# Fitting a nanobody to a DUF2384 domain-containing protein

The surface covered by this nanobody combined an N-terminal strand and its neighbouring helix, a hydrophobic loop, and a C-terminal helix bearing both nonpolar and charged side chains. It belonged to a DUF2384 domain-containing protein from Microbacteriaceae. All structures and binding effects described here were predicted by computer, not measured at the bench.

Target sequence: MDVVEYGSWRRAGDEARELTIAQIATRRREVLGVRLVAYIGGEGTTSVVGAWVEGRAVPSADSDARLRTAFHALGILLERWDAVTIQSWFKGMNPLLGDVSPSRFLRERAPEAASDVLVAARFAMIS

Starting nanobody: QVQLQESGGGLVQAGGSLRLSCAASGRTISTYAMGWFRQAPGKEREFVAAIFWSGGRTNYADSVKGRFTISRDNAKNTVYLQMNSLKPEDTAVYYCAAVSTDIDEDRAFYWGQGTQVTVSS

Modelled complex:
């Protein structure tokens, strides 16, 4: 039985818990894409992402939780994937999530269910 | 640390059934997402089934839906894969995997050693 350990996964978890949304979005919005960031945050426009980055607005508690989960998953996936592949993964139907996309799952489900996306991201790294 | 041991593989005729077991030790698996993956010779490892700790939600690859059932018995610290209506294309080494869903546990995942399933026509 083998244990596979990714140091980047610990760092991704630490960042998701410890950084502000402005700090995370500054570092990660281009990898995930501002449209996905806005969508997962429950917003209809991408201008809100700039507002978060610049500190002119703060996401709601639910949006904050969804975004932190998305950025945590992003950090897990960065171990092996580039931005284009990661964005495709967030948009594609996922059997581990009942055939909805990770981005839709995050947007439409309560934040407490969002940890399933982290499981899906971790399983993606073992295939 | 979690240690995973698969069992129940073997040779079976097409149309038959097998039940795989994945016994875990070291930690309880009640807080883990558990999955089965398989790998045929010369092919990439592919997802088969998963069961999540919360509510016991299950998900399946399209190729096995309706034929395979994943379940868990937390009291026995064991995950099962009931495989019915087996086809030759189900022939593979089947691996059990465990992934923590606790965001504070950042270790990736644990693999079992695998168990061979061979379906003859």
């Amino acid at each position: 039985m083998d244990v596979v350990e990714y140091g980047s996964w610990r760092r991704a978890g630490d960042e998701a818990r410890e950084l502000t949304i402005a700090q995370i979005a500054t570092r990660r919005r281009e990898v995930l894409g501002v449209r996905l960031v806005a969508y997962i945050g429950g917003e209809g426009t991408t201008s809100v992402v700039g507002a978060w980055v610049e500190g002119r607005a703060v996401p709601s508690a639910d949006s904050d939780a969804r975004l932190r989960t998305a950025f945590h998953a992003l950090g897990i996936l960065l171990e092996r994937w580039d931005a284009v592949t990661i964005q495709s993964w967030f948009k594609g139907m996922n059997p581990l999530l009942g055939d909805v996309s990770p981005s839709r799952f995050l947007r439409e489900r309560a934040p407490e269910a969002a940890s399933d996306v982290l499981v899906a991201a971790r399983f993606a790294m073992i295939s | 640390q979690v240690q995973l041991q698969e069992s129940g593989g073997g040779l079976v005729q097409a149309g038959g059934s097998l039940r795989l077991s994945c016994a875990a030790s070291g930690r309880t698996i009640s807080t883990y997402a558990m999955g089965w993956f398989r790998q045929a010779p010369g092919k990439e490892r592919e997802f088969v089934a998963a069961i999540f700790w919360s509510g016991g939600r299950t998900n399946y690859a399209d190729s096995v839906k309706g034929r395979f059932t994943i379940s868990r018995d937390n009291a026995k610290n064991t995950v099962y894969l009931q495989m019915n209506s087996l086809k030759p294309e189900d022939t593979a080494v089947y691996y059990c995997a465990a992934v923590s869903t606790d965001i504070d546990e950042d270790r990736a995942f644990y693999w079992g050693q695998g168990t061979q399933v061979t379906v003859s026509s």

Numbering runs sequentially along each chain, without an antibody scheme. Every replacement was made in the binder, and each round was compared with the parent, meaning the best design up to that point.

## Round 1: F52G

Under F52G, interaction with the target was predicted to be disfavoured. In the binder's CDR2 loop, F52 had rested against target D116 and V119. The variant could not be placed reliably, but glycine has no side chain, so that packing was presumably lost.

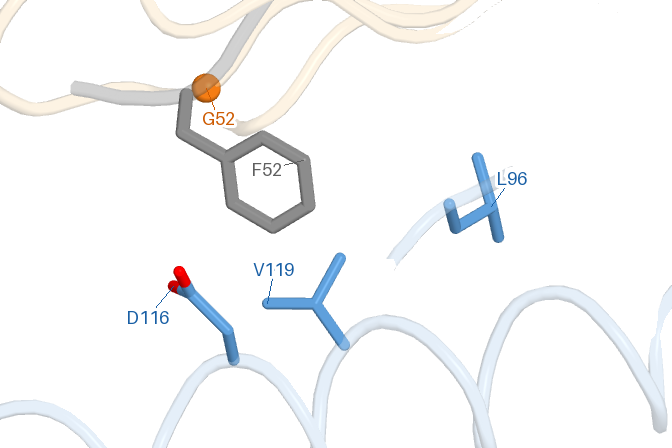
F52G is shown with the old side chain in gray, the new residue in orange, and target L96, D116 and V119 in blue. Dashes in these pictures mark polar contacts in a single prediction; the text goes by what most predictions agree on, which may be fewer bonds.

## Round 2: F52L+V99I

Set against the parent, F52L+V99I was a weaker predicted binder. Binder V99, in CDR3, had lain against target R122 and F123, on the helix that binder F52 also touched. Both replacements preserved hydrophobic character while changing shape, but no dependable structure emerged, and neither could be blamed individually.

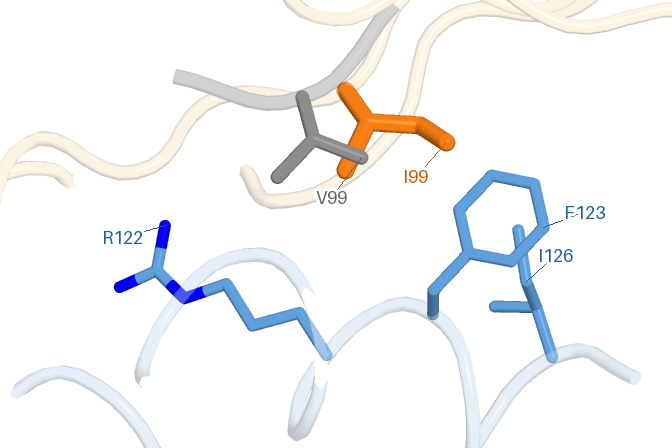
V99I is shown beside target R122, F123 and I126.

## Round 3: W53L+Y110F

It seemed that W53L+Y110F left predicted affinity higher. Binder W53 in CDR2 had only grazed target S115, while binder Y110 in CDR3 had leaned on target V3. Neither new residue held a steady contact. Binder R107 also lost its salt bridge to target E5, and binder W111 its backbone hydrogen bond to target D2. The contacts did not explain the gain. Both replacements were carried forward.

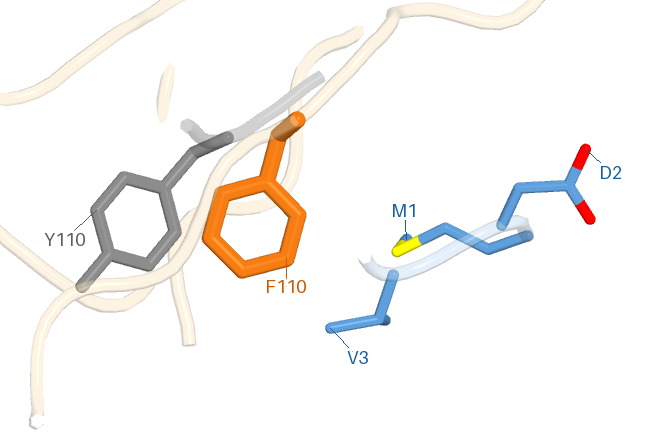
Y110F is shown beside target M1, D2 and V3.

## Round 4: S100T

With S100T, modelled interaction was favoured, and the variant became the parent. This CDR3 residue hydrogen-bonded to target R122 through its backbone both before and after. Threonine's extra methyl group may have steadied the loop, since branching near the backbone restricts motion.

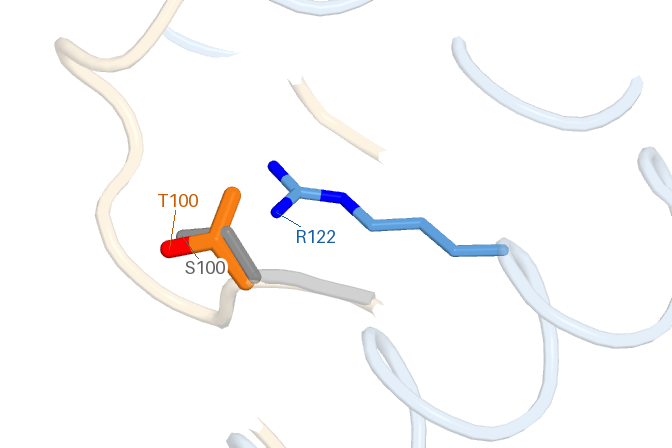
S100T is shown with target R122.

## Round 5: F109V

Compared with the parent, F109V was a far weaker predicted binder. In CDR3, the binder's F109 ring had nestled against target Y6, W9 and I126, whereas valine reached only I126. The binder shifted, and its W111 lost a hydrogen bond to the backbone of target I126. In this setting, the smaller side chain apparently could not span the aromatic patch.

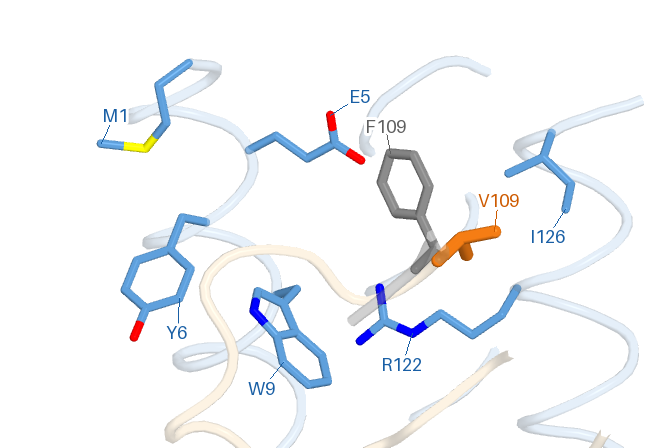
F109V is shown among target residues including Y6, W9 and I126.

## Round 6: A33Y+F109Y

A33Y+F109Y appeared to leave computed affinity much lower. Binder A33 in CDR1 had touched target V119, and binder F109 had covered target Y6, W9 and I126. Either a bulky ring at the first site or an added hydroxyl at the second might have disrupted close packing, but there was no trustworthy structure to inspect.

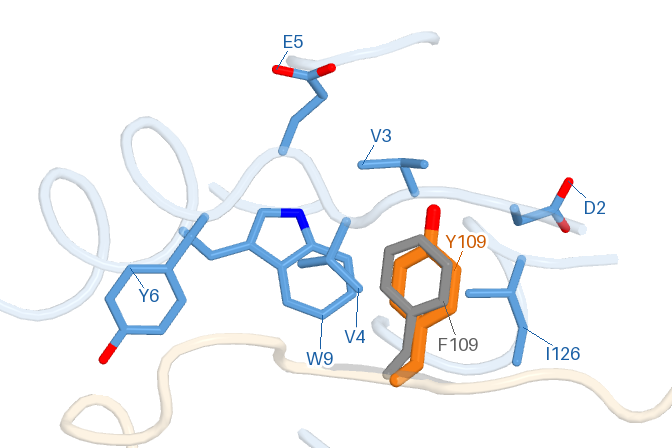
F109Y is shown with target residues including V4, Y6, W9 and I126.

## Round 7: F52L+F109V

Under F52L+F109V, binding was predicted to be disfavoured. Binder L52 kept target D116 but lost V119, while binder V109 met target R122 and I126 and left Y6 and W9. The binder moved, gaining a hydrogen bond from its S54 to target D116 but bringing its R57 near the similarly charged target R109. Lost packing and repulsion plausibly outweighed the gains.

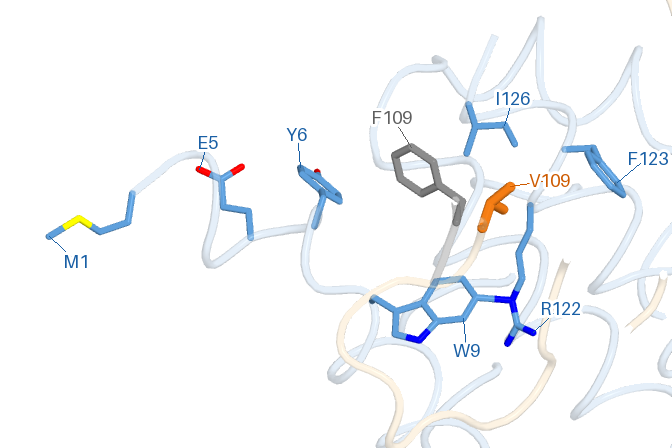
F109V is shown with target residues including Y6, W9, R122 and I126.

## Round 8: R57G+F109V

Set against the parent, R57G+F109V was a far stronger predicted binder, and both replacements were kept. In CDR2, binder R57 had formed a salt bridge with target D116; glycine instead made a backbone-to-backbone hydrogen bond with target L96. Binder V109 retained the ring's contacts with target Y6, W9 and I126 and added a backbone bond to target V4. In the binder's framework, F47 moved from target P95 and L96 to F123 and S127, and binder F37 gained target I126.

This variant differed from that of round 5 only by R57G, so glycine made the difference when valine was present. Its flexibility perhaps let the binder settle with backbone bonds at both sites. Whether valine itself helped remained unknown, because R57G was never tried alone.

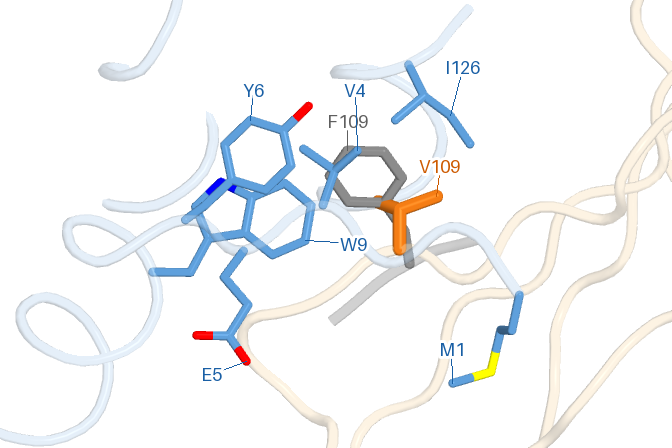
F109V is shown with target residues including V4, Y6, W9 and I126.

## Round 9: A50V

It seemed that A50V left predicted affinity far lower. Binder A50 in CDR2 had fitted against target L96 and F123, but valine kept only L96. The binder shifted, and its F47 returned from target F123 and S127 to P95 and L96. Two extra methyl groups were probably more than this space could hold.

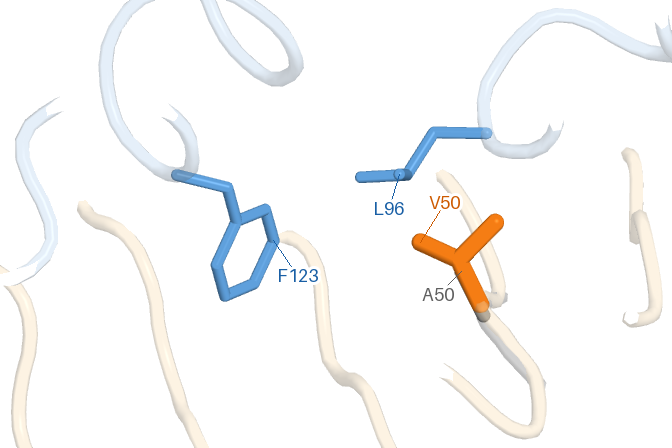
A50V is shown with target L96 and F123, the old binder overlaid on the new pose.

## Round 10: L53I+D106G

With L53I+D106G, modelled interaction was strongly disfavoured. Binder L53 had by now settled against target D116 and V119, where isoleucine found no lasting contact. In CDR3, binder D106 had made a backbone hydrogen bond to target R122, while glycine merely brushed target Y6. Binder R107 also lost its backbone bond to that tyrosine. Altered branching, a looser loop, or both could have been responsible.

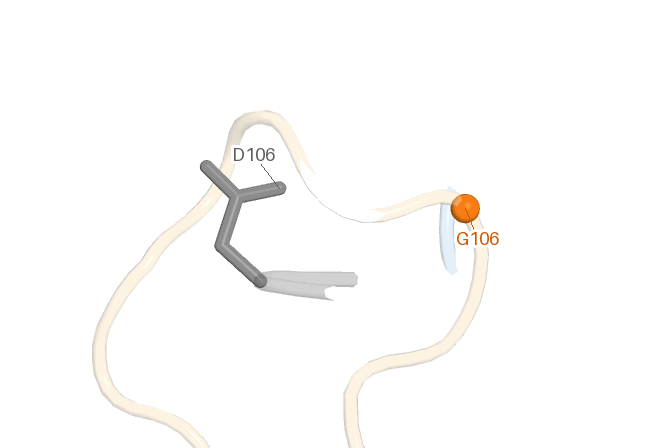
D106G is shown with the old binder overlaid on the new pose and no target residue near enough to draw.

## Round 11: F52L+I103V

Relative to the parent, F52L+I103V was expected to bind much more weakly. The parent's F52 touched target L96, L97, D116, V119 and A120, of which leucine kept L96 and D116. In CDR3, binder I103 had made a backbone hydrogen bond to target R10, whereas valine lay against target H72. Neighbouring binder D104 gained a salt bridge to target R17 but approached the like-charged target D14. Either replacement could have contributed.

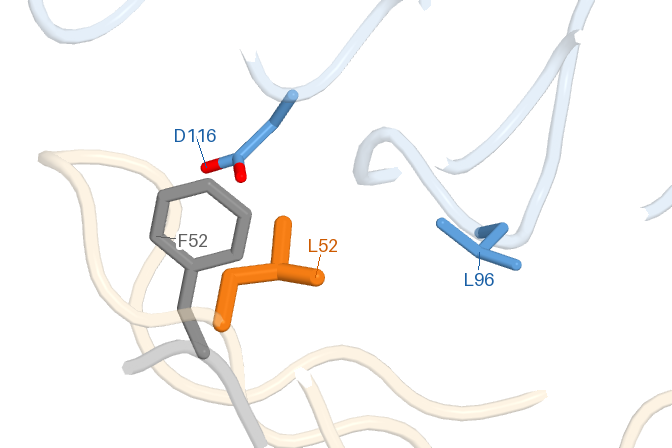
F52L is shown with target L96 and D116, the old binder overlaid on the new pose.

## Round 12: L53A

L53A appeared to leave computed affinity much lower. Alanine did not maintain leucine's packing against target D116 and V119, and the backbone bond between binder G57 and target L96 disappeared. The longer side chain may therefore have helped hold CDR2 in place as well as covering the helix.

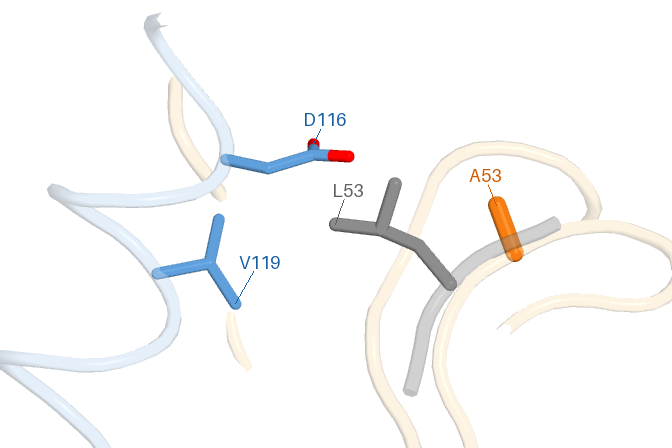
L53A is shown beside target D116 and V119.

## Round 13: F52L+V99I

Under F52L+V99I, now made in a different parent, interaction was predicted to be strongly disfavoured. Binder I99 kept target R122 and F123 and added I126. Binder L52, however, held only target L96 and V119, and binder A50 and L53 lost target L96 and V119 respectively. The added CDR3 contact seemingly could not offset a looser CDR2.

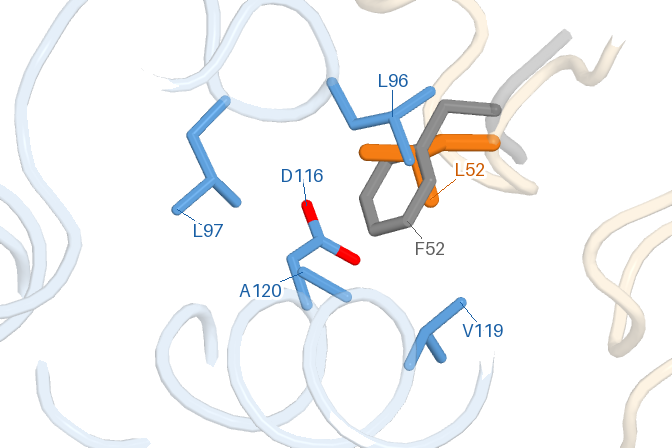
F52L is shown with target L96, L97, D116, V119 and A120.

## Round 14: F52L+F110Y

Set against the parent, F52L+F110Y was a far weaker predicted binder. Binder L52 lost the ring's contacts with target L97 and A120. Binder F110 had come to rest on target V3, and restoring tyrosine left no stable contact there. A hydroxyl might suit that nonpolar neighbour poorly, although this pair did not isolate its effect.

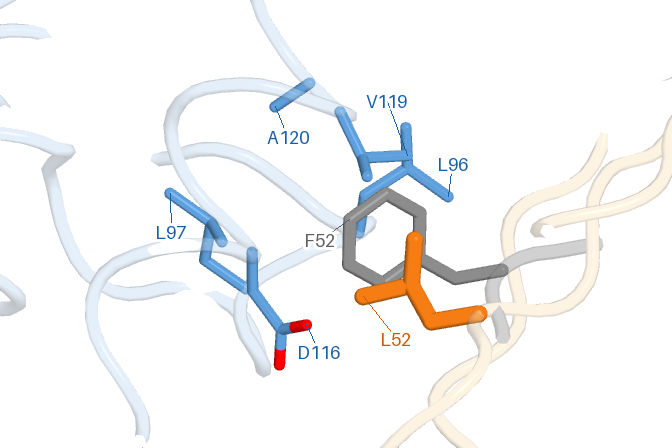
F52L is shown amid target L96, L97, D116, V119 and A120.

## Round 15: F52L

It seemed that F52L alone left predicted affinity far lower. Leucine reached target L96, D116 and V119 but missed L97 and A120, and binder F47, A50 and L53 each lost some packing. The broad, flat phenylalanine ring probably bridged the target's loop and helix better. This replacement could have accounted for the losses in rounds 11, 13 and 14, leaving the effects of its partners unresolved.

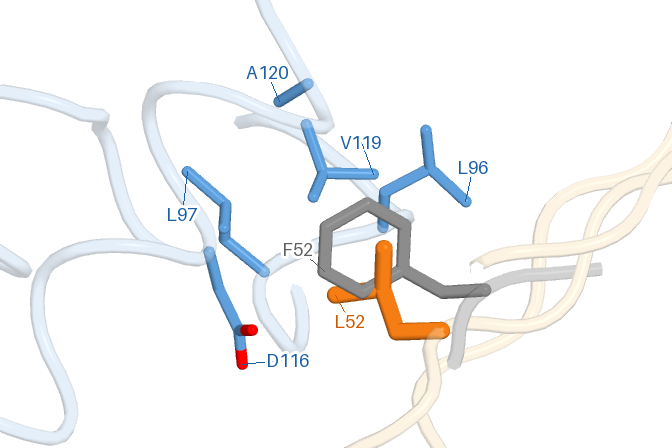
F52L is shown beside target L96, L97, D116, V119 and A120.

## Round 16: F52P

With F52P, modelled interaction was heavily disfavoured, and no reliable arrangement of the complex emerged. Proline removed the aromatic ring that had joined target L96 and L97 to D116, V119 and A120. It also constrains the backbone and lacks an amide hydrogen, so it may have distorted CDR2.

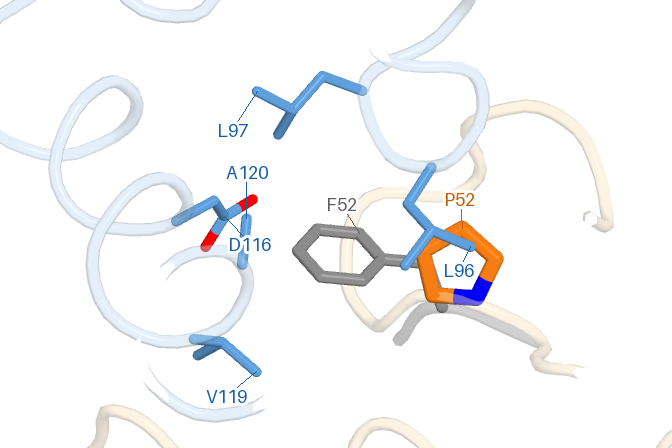
F52P is shown with target L96, L97, D116, V119 and A120, the variant overlaid on the earlier design's pose.

## Round 17: A50L

Compared with the parent, A50L was a much weaker predicted binder. Like valine, leucine kept target L96 but lost F123. The binder shifted, its F47 slipping from target F123 to P95 and L96 and its F37 leaving target I126. The similar response to both larger residues suggested crowding.

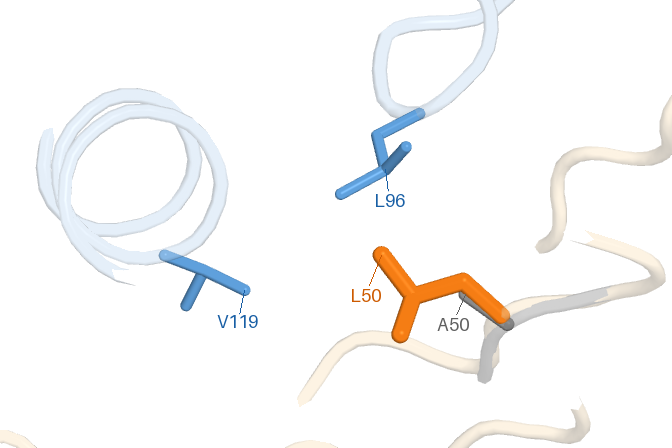
A50L is shown with target L96 and V119, the old binder overlaid on the new pose.

## The final design: W53L+R57G+S100T+F109V+Y110F

The best design arose in round 8 and was predicted to bind far better than the starting nanobody, with a confidently modelled interface.

Final sequence: QVQLQESGGGLVQAGGSLRLSCAASGRTISTYAMGWFRQAPGKEREFVAAIFLSGGGTNYADSVKGRFTISRDNAKNTVYLQMNSLKPEDTAVYYCAAVTTDIDEDRAVFWGQGTQVTVSS

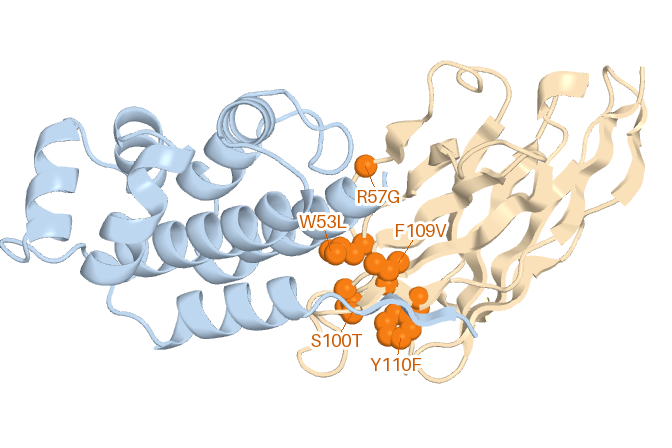
The whole complex is shown with the target in pale blue, the binder in pale orange, and side chains differing from the start as orange spheres.

Against the target's loop and C-terminal helix, the predictions favoured a closely fitted CDR2. This meant a small alanine at binder position 50, phenylalanine at 52 to span both surfaces, leucine at 53 to cover target D116 and V119, and glycine at 57 bonded to the backbone of target L96. Hydrophobic binder residues F37, F47 and V99 gathered around target F123.

Along the target's N-terminal segment, the favoured design paired backbones, with binder R107, V109 and W111 bonding to target Y6, V4 and D2 respectively. The backbones of binder T100 and D106 held target R122, and threonine was preferred to serine at binder position 100. Binder F110 covered target V3, though its separate benefit was never established.

The predictions argued against enlarging binder A50, removing the ring of binder F52, shortening binder L53, or introducing F109V without R57G. They favoured nonpolar side chains matched in size and shape to each site, in a binder seated closely enough to form backbone hydrogen bonds.